The target was a MIP18 family-like domain-containing protein from Bacilli.

Target sequence: MRVVTEEQVRTVLMDVLDPEIQIDIVNLGMVYGIDIQDGGKRVKVTVTLTTMGCPLFDDIKEQIIEKVSELEGVEEVDVELTFDPPWDKEMMSEEAKLVFKYLF

Starting nanobody sequence: EVQLVESGGGLVQPGGSLRLSCAASGFIDSILLAGWFRQAPGQEREFVALILWDTGGTDYSDSAKGRFTISRDNAKNTVYLQMNSLKPEDTGVYFCAAIEKRIIGGRRRIGFYWGQGTQVTVSS

The two are predicted to dock like this:
Amino acid sequence: MRVVTEEQVRTVLMDVLDPEIQIDIVNLGMVYGIDIQDGGKRVKVTVTLTTMGCPLFDDIKEQIIEKVSELEGVEEVDVELTFDPPWDKEMMSEEAKLVFKYLF
Amino acid sequence: EVQLVESGGGLVQPGGSLRLSCAASGFIDSILLAGWFRQAPGQEREFVALILWDTGGTDYSDSAKGRFTISRDNAKNTVYLQMNSLKPEDTGVYFCAAIEKRIIGGRRRIGFYWGQGTQVTVSS
């Protein structure tokens, strides 16, 4: 694979955990966008938070940078935080919703 | 980690029955629940049925209630989906899924595991 794809980035983001919930940010519906730039050398990831909080974002940002930087050809990773639209529990994957319905 | 292998799919006439199997291996003592999802061409993957690992409690989607039954054989580490009164709209790829809570390095993690899928086709 010569150029990183959105699918590859999304796959590694499944290793990035919300530190309080311990479910990955993809299944939690927190990844709003993945933008591949400069022929795959630069990746921009747009994320939200389930609650407002700068300390939580720093942890998630560090994990995103670590995991996406491991992909071949990626030289720079940018992480953008947004609350537009605000996160909603319906944005979670169906399997993540099952965790909340039956296990919490 | 948990590995899931589905079997039992096939071609069946409307009104017919199929029994899907999902063989689980690996660290299955950490599974919290297992279930079945399905995906028709051009559609999103949708929930069908689940079984809670510790209690045996079950739940079903509206489309599955009354026609499908999920069960588990602890001796074989296998989850089954008995599908009766099949309709053409039940056609799709059926995926076994498991949700696991594990402790890795002192931290709890929720993991989601999927099988490769088995094709179910309901056609005359």

All structures and effects on binding were computed predictions rather than measurements.

The first mutant carried R108L in the binder's CDR3 (numbering is sequential along each chain). The starting design, the initial template, could not be placed reliably on the target, so Arg108 had no assignable partners. Predicted binding was about the same, and the edit was not kept. Trading a positive charge for a hydrophobic side chain left the placement unresolved.

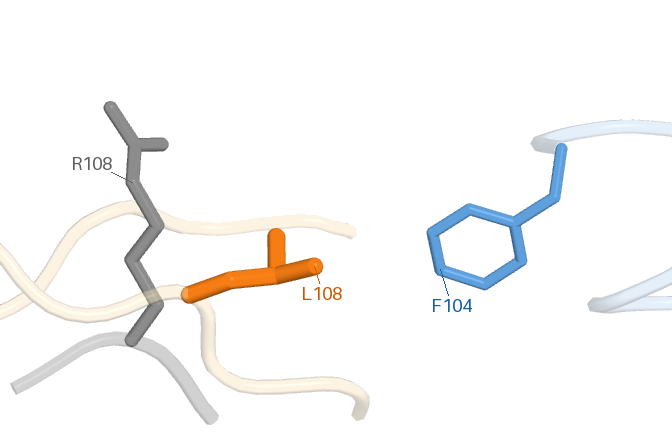
R108L beside target Phe104, with the old side chain in gray, the new one in orange and the target in blue. The close-ups each come from a single predicted structure, whose polar contacts are dashed; only those that persist from model to model count as bonds in the text.

L33V shortened a CDR1 leucine whose contacts were likewise unknown. The modelled interface deteriorated. Valine branches closer to the backbone and has less reach, which may have cost some packing, though the geometry remained uncertain.

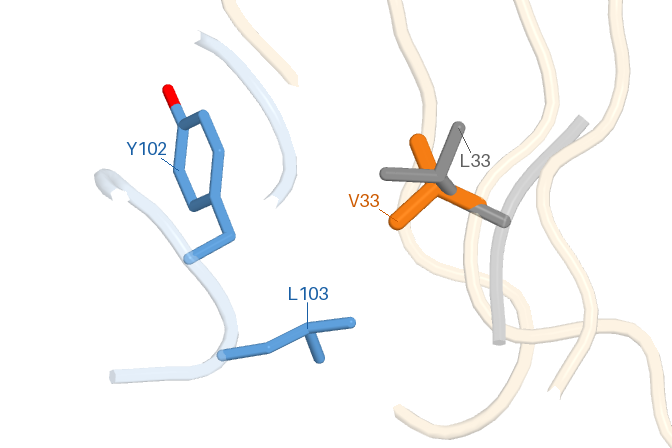
L33V with target Tyr102 and Leu103.

F112R put a positive charge in place of a CDR3 aromatic ring with no established partners. This mutant was less likely to bind, by the model. Arg112 could not be located with confidence, but the loss of a broad nonpolar surface was a plausible cause.

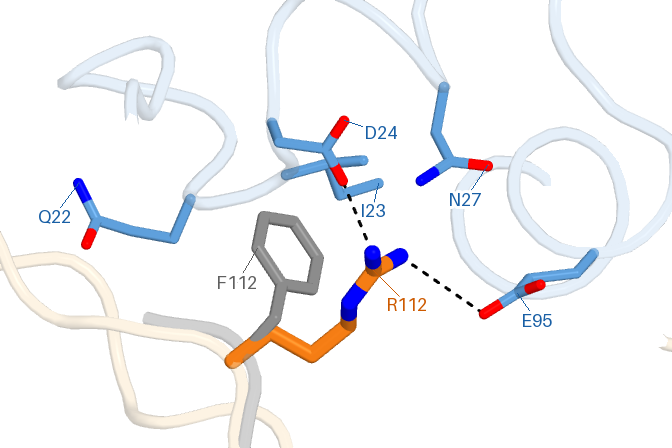
F112R near target Ile23, Asn27 and Glu95, with the old binder laid onto the new pose.

In CDR2, D59S removed the charge of Asp59, whose contacts were undetermined. The modelled interaction got weaker. No dependable contacts emerged for serine, whose small hydroxyl was perhaps a poor substitute for a carboxylate.

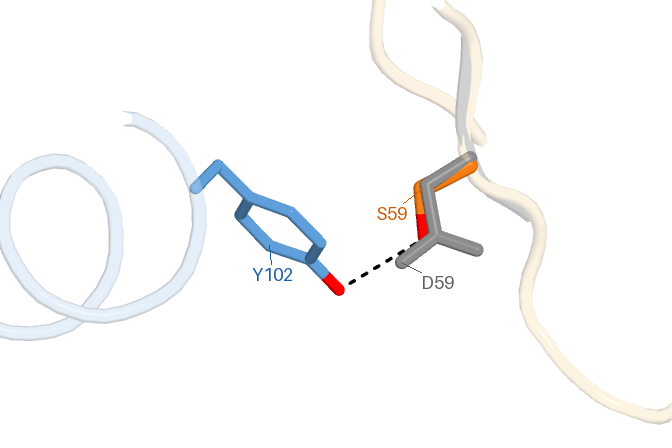
D59S near target Tyr102, with the old binder superimposed on the new pose.

R109Q neutralized a CDR3 arginine that had no defined partner. The mutant came out level with the template, which was retained. With the binder's position still unsettled, this said little about what the charge could do in a well-formed interface.

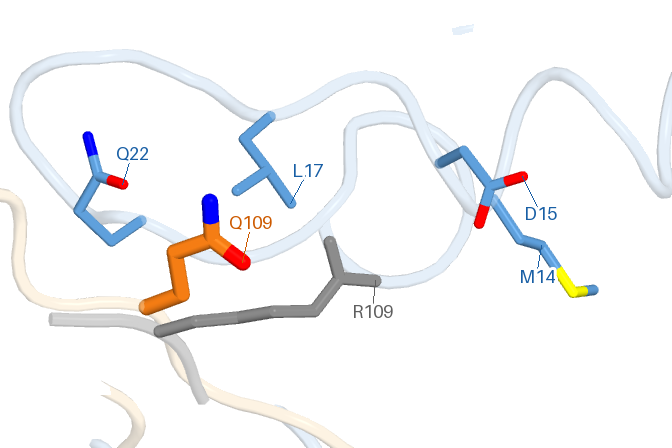
R109Q with target Met14, Asp15, Leu17 and Gln22.

I99N introduced an amide at Ile99, a CDR3 residue with unresolved contacts. The edit was predicted to weaken binding. Asparagine's partners were equally unclear, but since it is roughly similar in size, its polarity was the likelier problem.

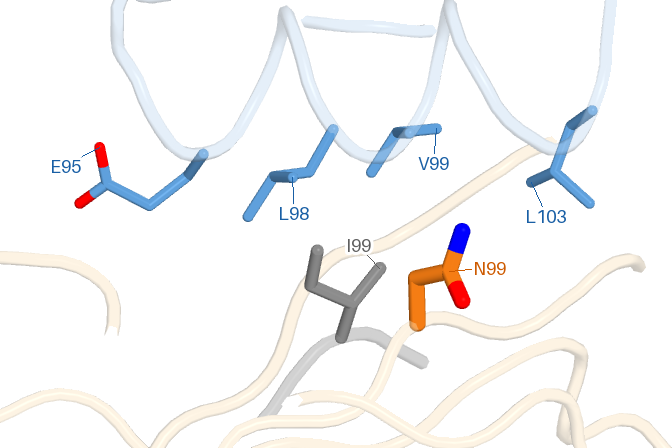
I99N with target Glu95, Leu98, Val99 and Leu103.

I99T replaced the same isoleucine with a smaller residue that shared its beta branching. It came out behind in the prediction, again without a reliable placement. Branching alone apparently could not make up for lost hydrophobic bulk.

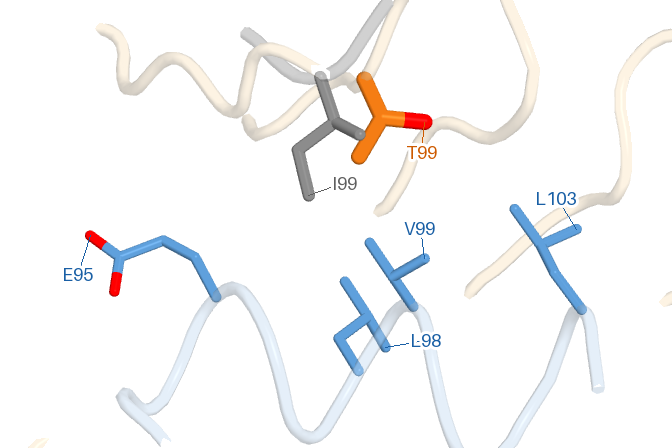
I99T with target Glu95, Leu98, Val99 and Leu103.

F112Q exchanged the binder's Phe112, still without known partners, for a neutral polar residue. The modelled interface deteriorated, and no contacts could be assigned. Together with F112R, this suggested that losing the ring mattered whether or not a charge was added.

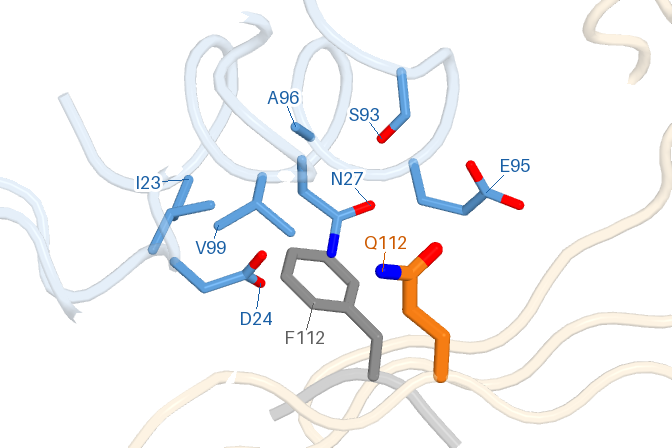
F112Q with target residues including Ile23, Asn27, Glu95, Ala96 and Val99.

L50F enlarged a CDR2 leucine whose target neighbors were uncertain. By the model, binding became less likely. The complex stayed poorly defined, but because phenylalanine is also hydrophobic, size or shape was the probable objection.

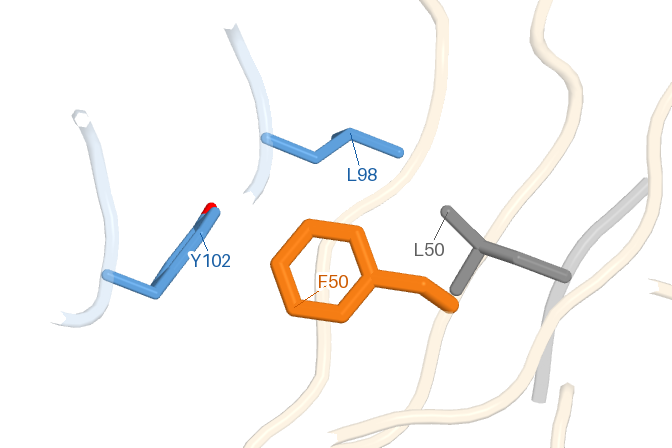
L50F with target Leu98 and Tyr102.

L33G removed the side chain of the binder's Leu33, for which no contacts were established. The modelled interaction weakened, and the placement remained doubtful. Like valine, glycine offered less nonpolar surface, and it may also have loosened CDR1.

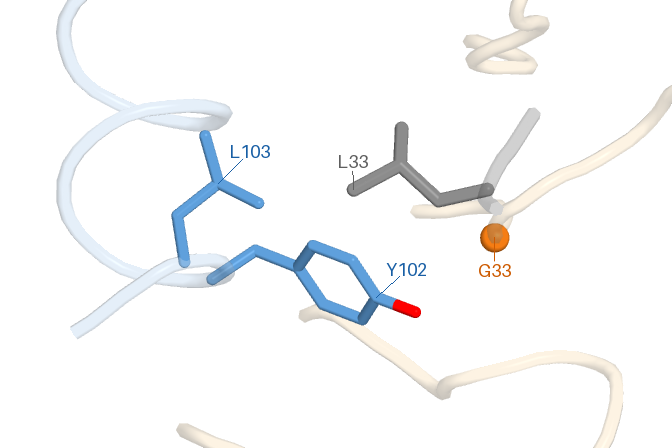
L33G with target Tyr102 and Leu103.

D59L swapped the binder's Asp59, its partners undefined, for a hydrophobic residue of similar shape. Weaker binding was predicted. No trustworthy contacts explained this, although it hinted that the position needed polar chemistry.

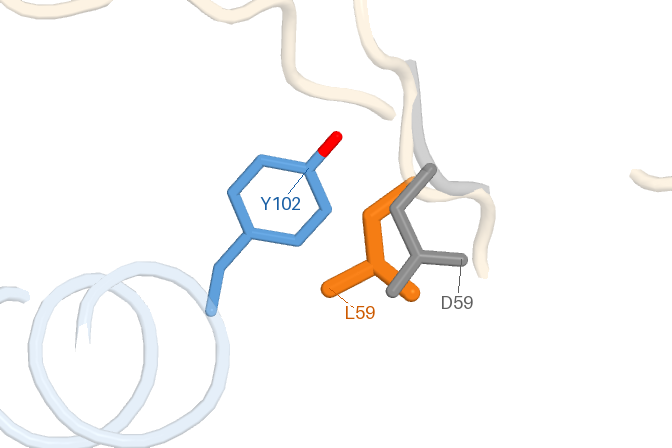
D59L near target Tyr102, with the old binder overlaid on the new pose.

D59N converted the same aspartate to its amide. The mutant came out behind the template in the prediction, with its position on the target unresolved. Asparagine preserved size and polarity, so the three edits here together pointed to the negative charge.

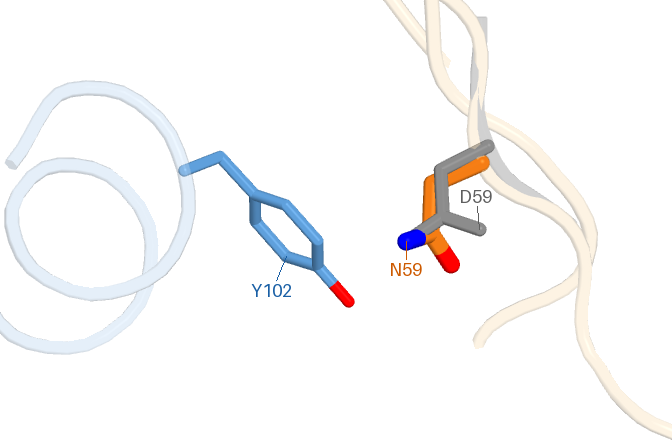
D59N near target Tyr102, with the old binder laid onto the new pose.

L50H placed a polar ring at the binder's Leu50, which had no assigned contacts. The modelled interface deteriorated. Histidine's surroundings were uncertain too, but both rings tried here had fared worse than leucine, suggesting a preference for an aliphatic shape.

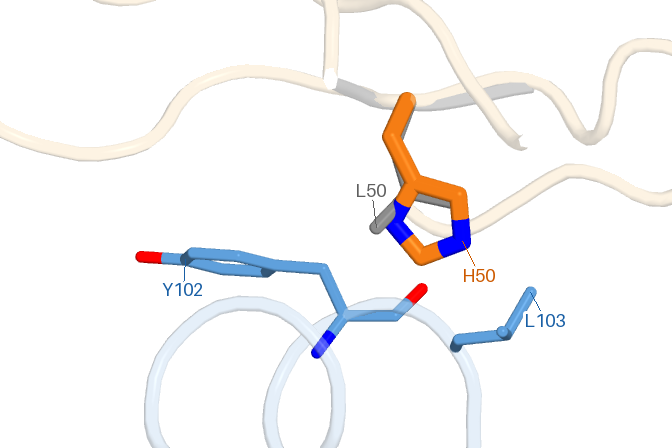
L50H near target Tyr102 and Leu103, with the old binder superimposed on the new pose.

L32K put a long, positively charged side chain in place of a CDR1 leucine with no established partners. The modelled interaction got far stronger, and this mutant became the template. The binder now had a defined position, with Lys32 resting against target Leu103. Lysine's hydrocarbon stem can pack against a leucine while its charged tip stays in water, which may have favored this arrangement. That contact alone did not explain the size of the gain.

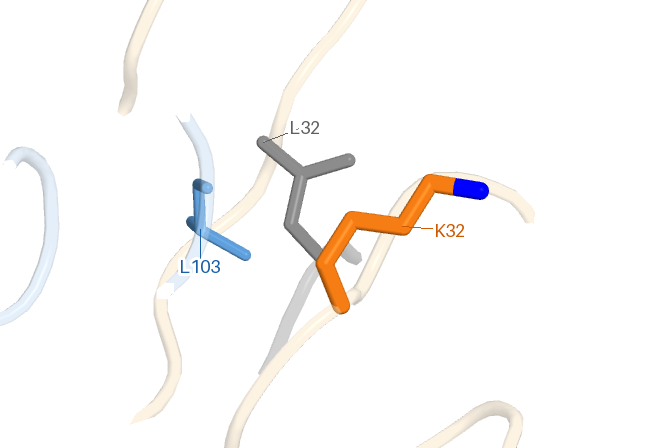
L32K with target Leu103.

L33I was made on the template carrying Lys32, in which the binder's Leu33 lay against target Tyr102. The modelled interface improved, and the edit was carried forward. Ile33 kept the Tyr102 contact and also reached target Leu98 and Leu103. Nearby, the binder's Lys101 began to pack against Leu103, while its Ile99 lost contact with that residue. Unlike valine or glycine, isoleucine retained all of leucine's bulk, and its different branching probably fitted this hydrophobic helical patch better.

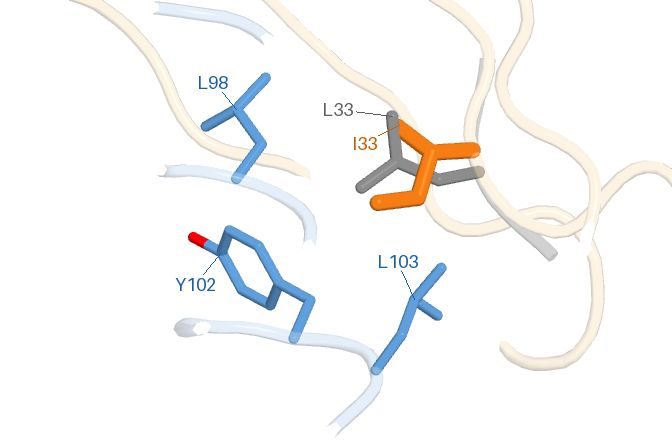
L33I with target Leu98, Tyr102 and Leu103.

E100A, made on the template with Lys32 and Ile33, trimmed a CDR3 glutamate that had no persistent contact with the target. The edit was predicted to strengthen binding and was kept. Ala100 made no lasting contact either, but interactions changed along the loop. The binder's Arg109 gained a hydrogen bond to the backbone of target Met14 and a salt bridge with target Asp15, and its Ile110 formed a backbone-to-backbone hydrogen bond with target Gln22. In exchange, binder Lys101 and Arg107 lost their hydrogen bonds to the backbones of target Leu103 and Pro19, respectively, and binder Arg108 no longer touched target Phe104. The benefit was probably indirect, with removal of the carboxylate letting CDR3 settle differently.

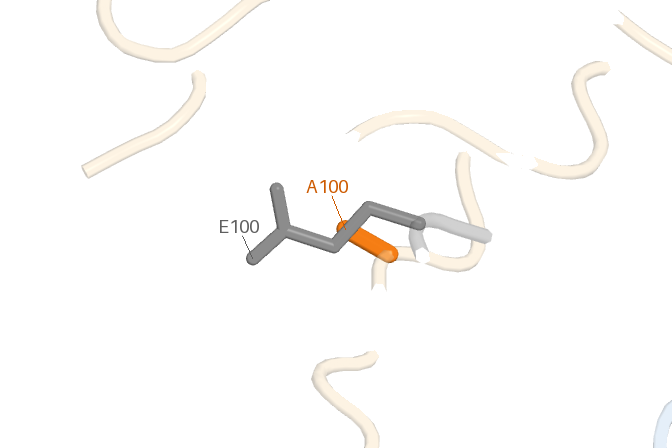
E100A, with no target residue close enough to be drawn.

The best design of the series combined L32K, L33I and E100A, and came out far ahead of the start in the prediction, with a confidently modelled interface.

Its sequence was: EVQLVESGGGLVQPGGSLRLSCAASGFIDSIKIAGWFRQAPGQEREFVALILWDTGGTDYSDSAKGRFTISRDNAKNTVYLQMNSLKPEDTGVYFCAAIAKRIIGGRRRIGFYWGQGTQVTVSS

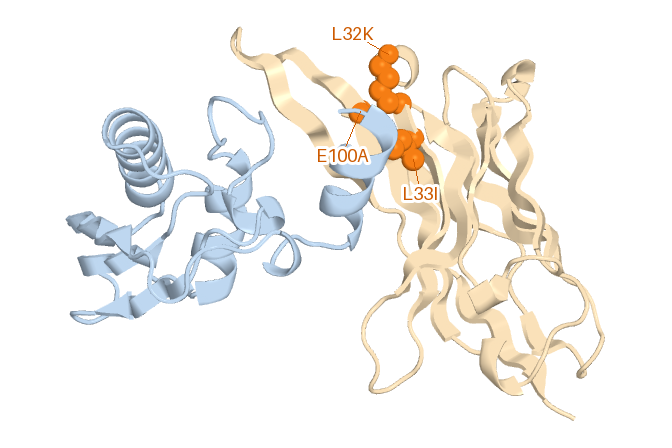
The whole final complex, with the target in pale blue, the binder in pale orange and the side chains changed by L32K, L33I and E100A as orange spheres.

Overall, the predictions favored a binder that covered the target's helical stretch from Glu95 to Leu103 with hydrophobic side chains. In the best design, binder Ile33 met target Tyr102 and Leu103, Leu50 met target Leu98 and Tyr102, and Ile99 met target Val99. Binder Phe112 spanned target Ile23, Asn27, Glu95, Ala96 and Val99. These contacts offered a likely explanation for the losses at those positions, although the losing edits were made on a template with uncertain placement. The binder's Phe37, Phe47, Leu52 and Trp114 added to the packing but were never varied.

Polar contacts bordered this patch. Binder Asp59 formed a salt bridge with target Lys101 and a hydrogen bond to target Tyr102, consistent with a need for its carboxylate. In CDR3, Arg107 hydrogen-bonded to target Gln63, the Ile110 backbone paired with target Gln22, and Arg109 engaged target Met14 and Asp15, though glutamine at 109 had made little difference in the starting design.

For the binder, the predictions thus favored lysine over leucine at 32, isoleucine at 33 and 99, leucine at 50, aspartate at 59, alanine over glutamate at 100, and phenylalanine at 112. They argued against shrinking position 33, placing a ring at 50, neutralizing 59, or putting polar side chains at 99 or 112.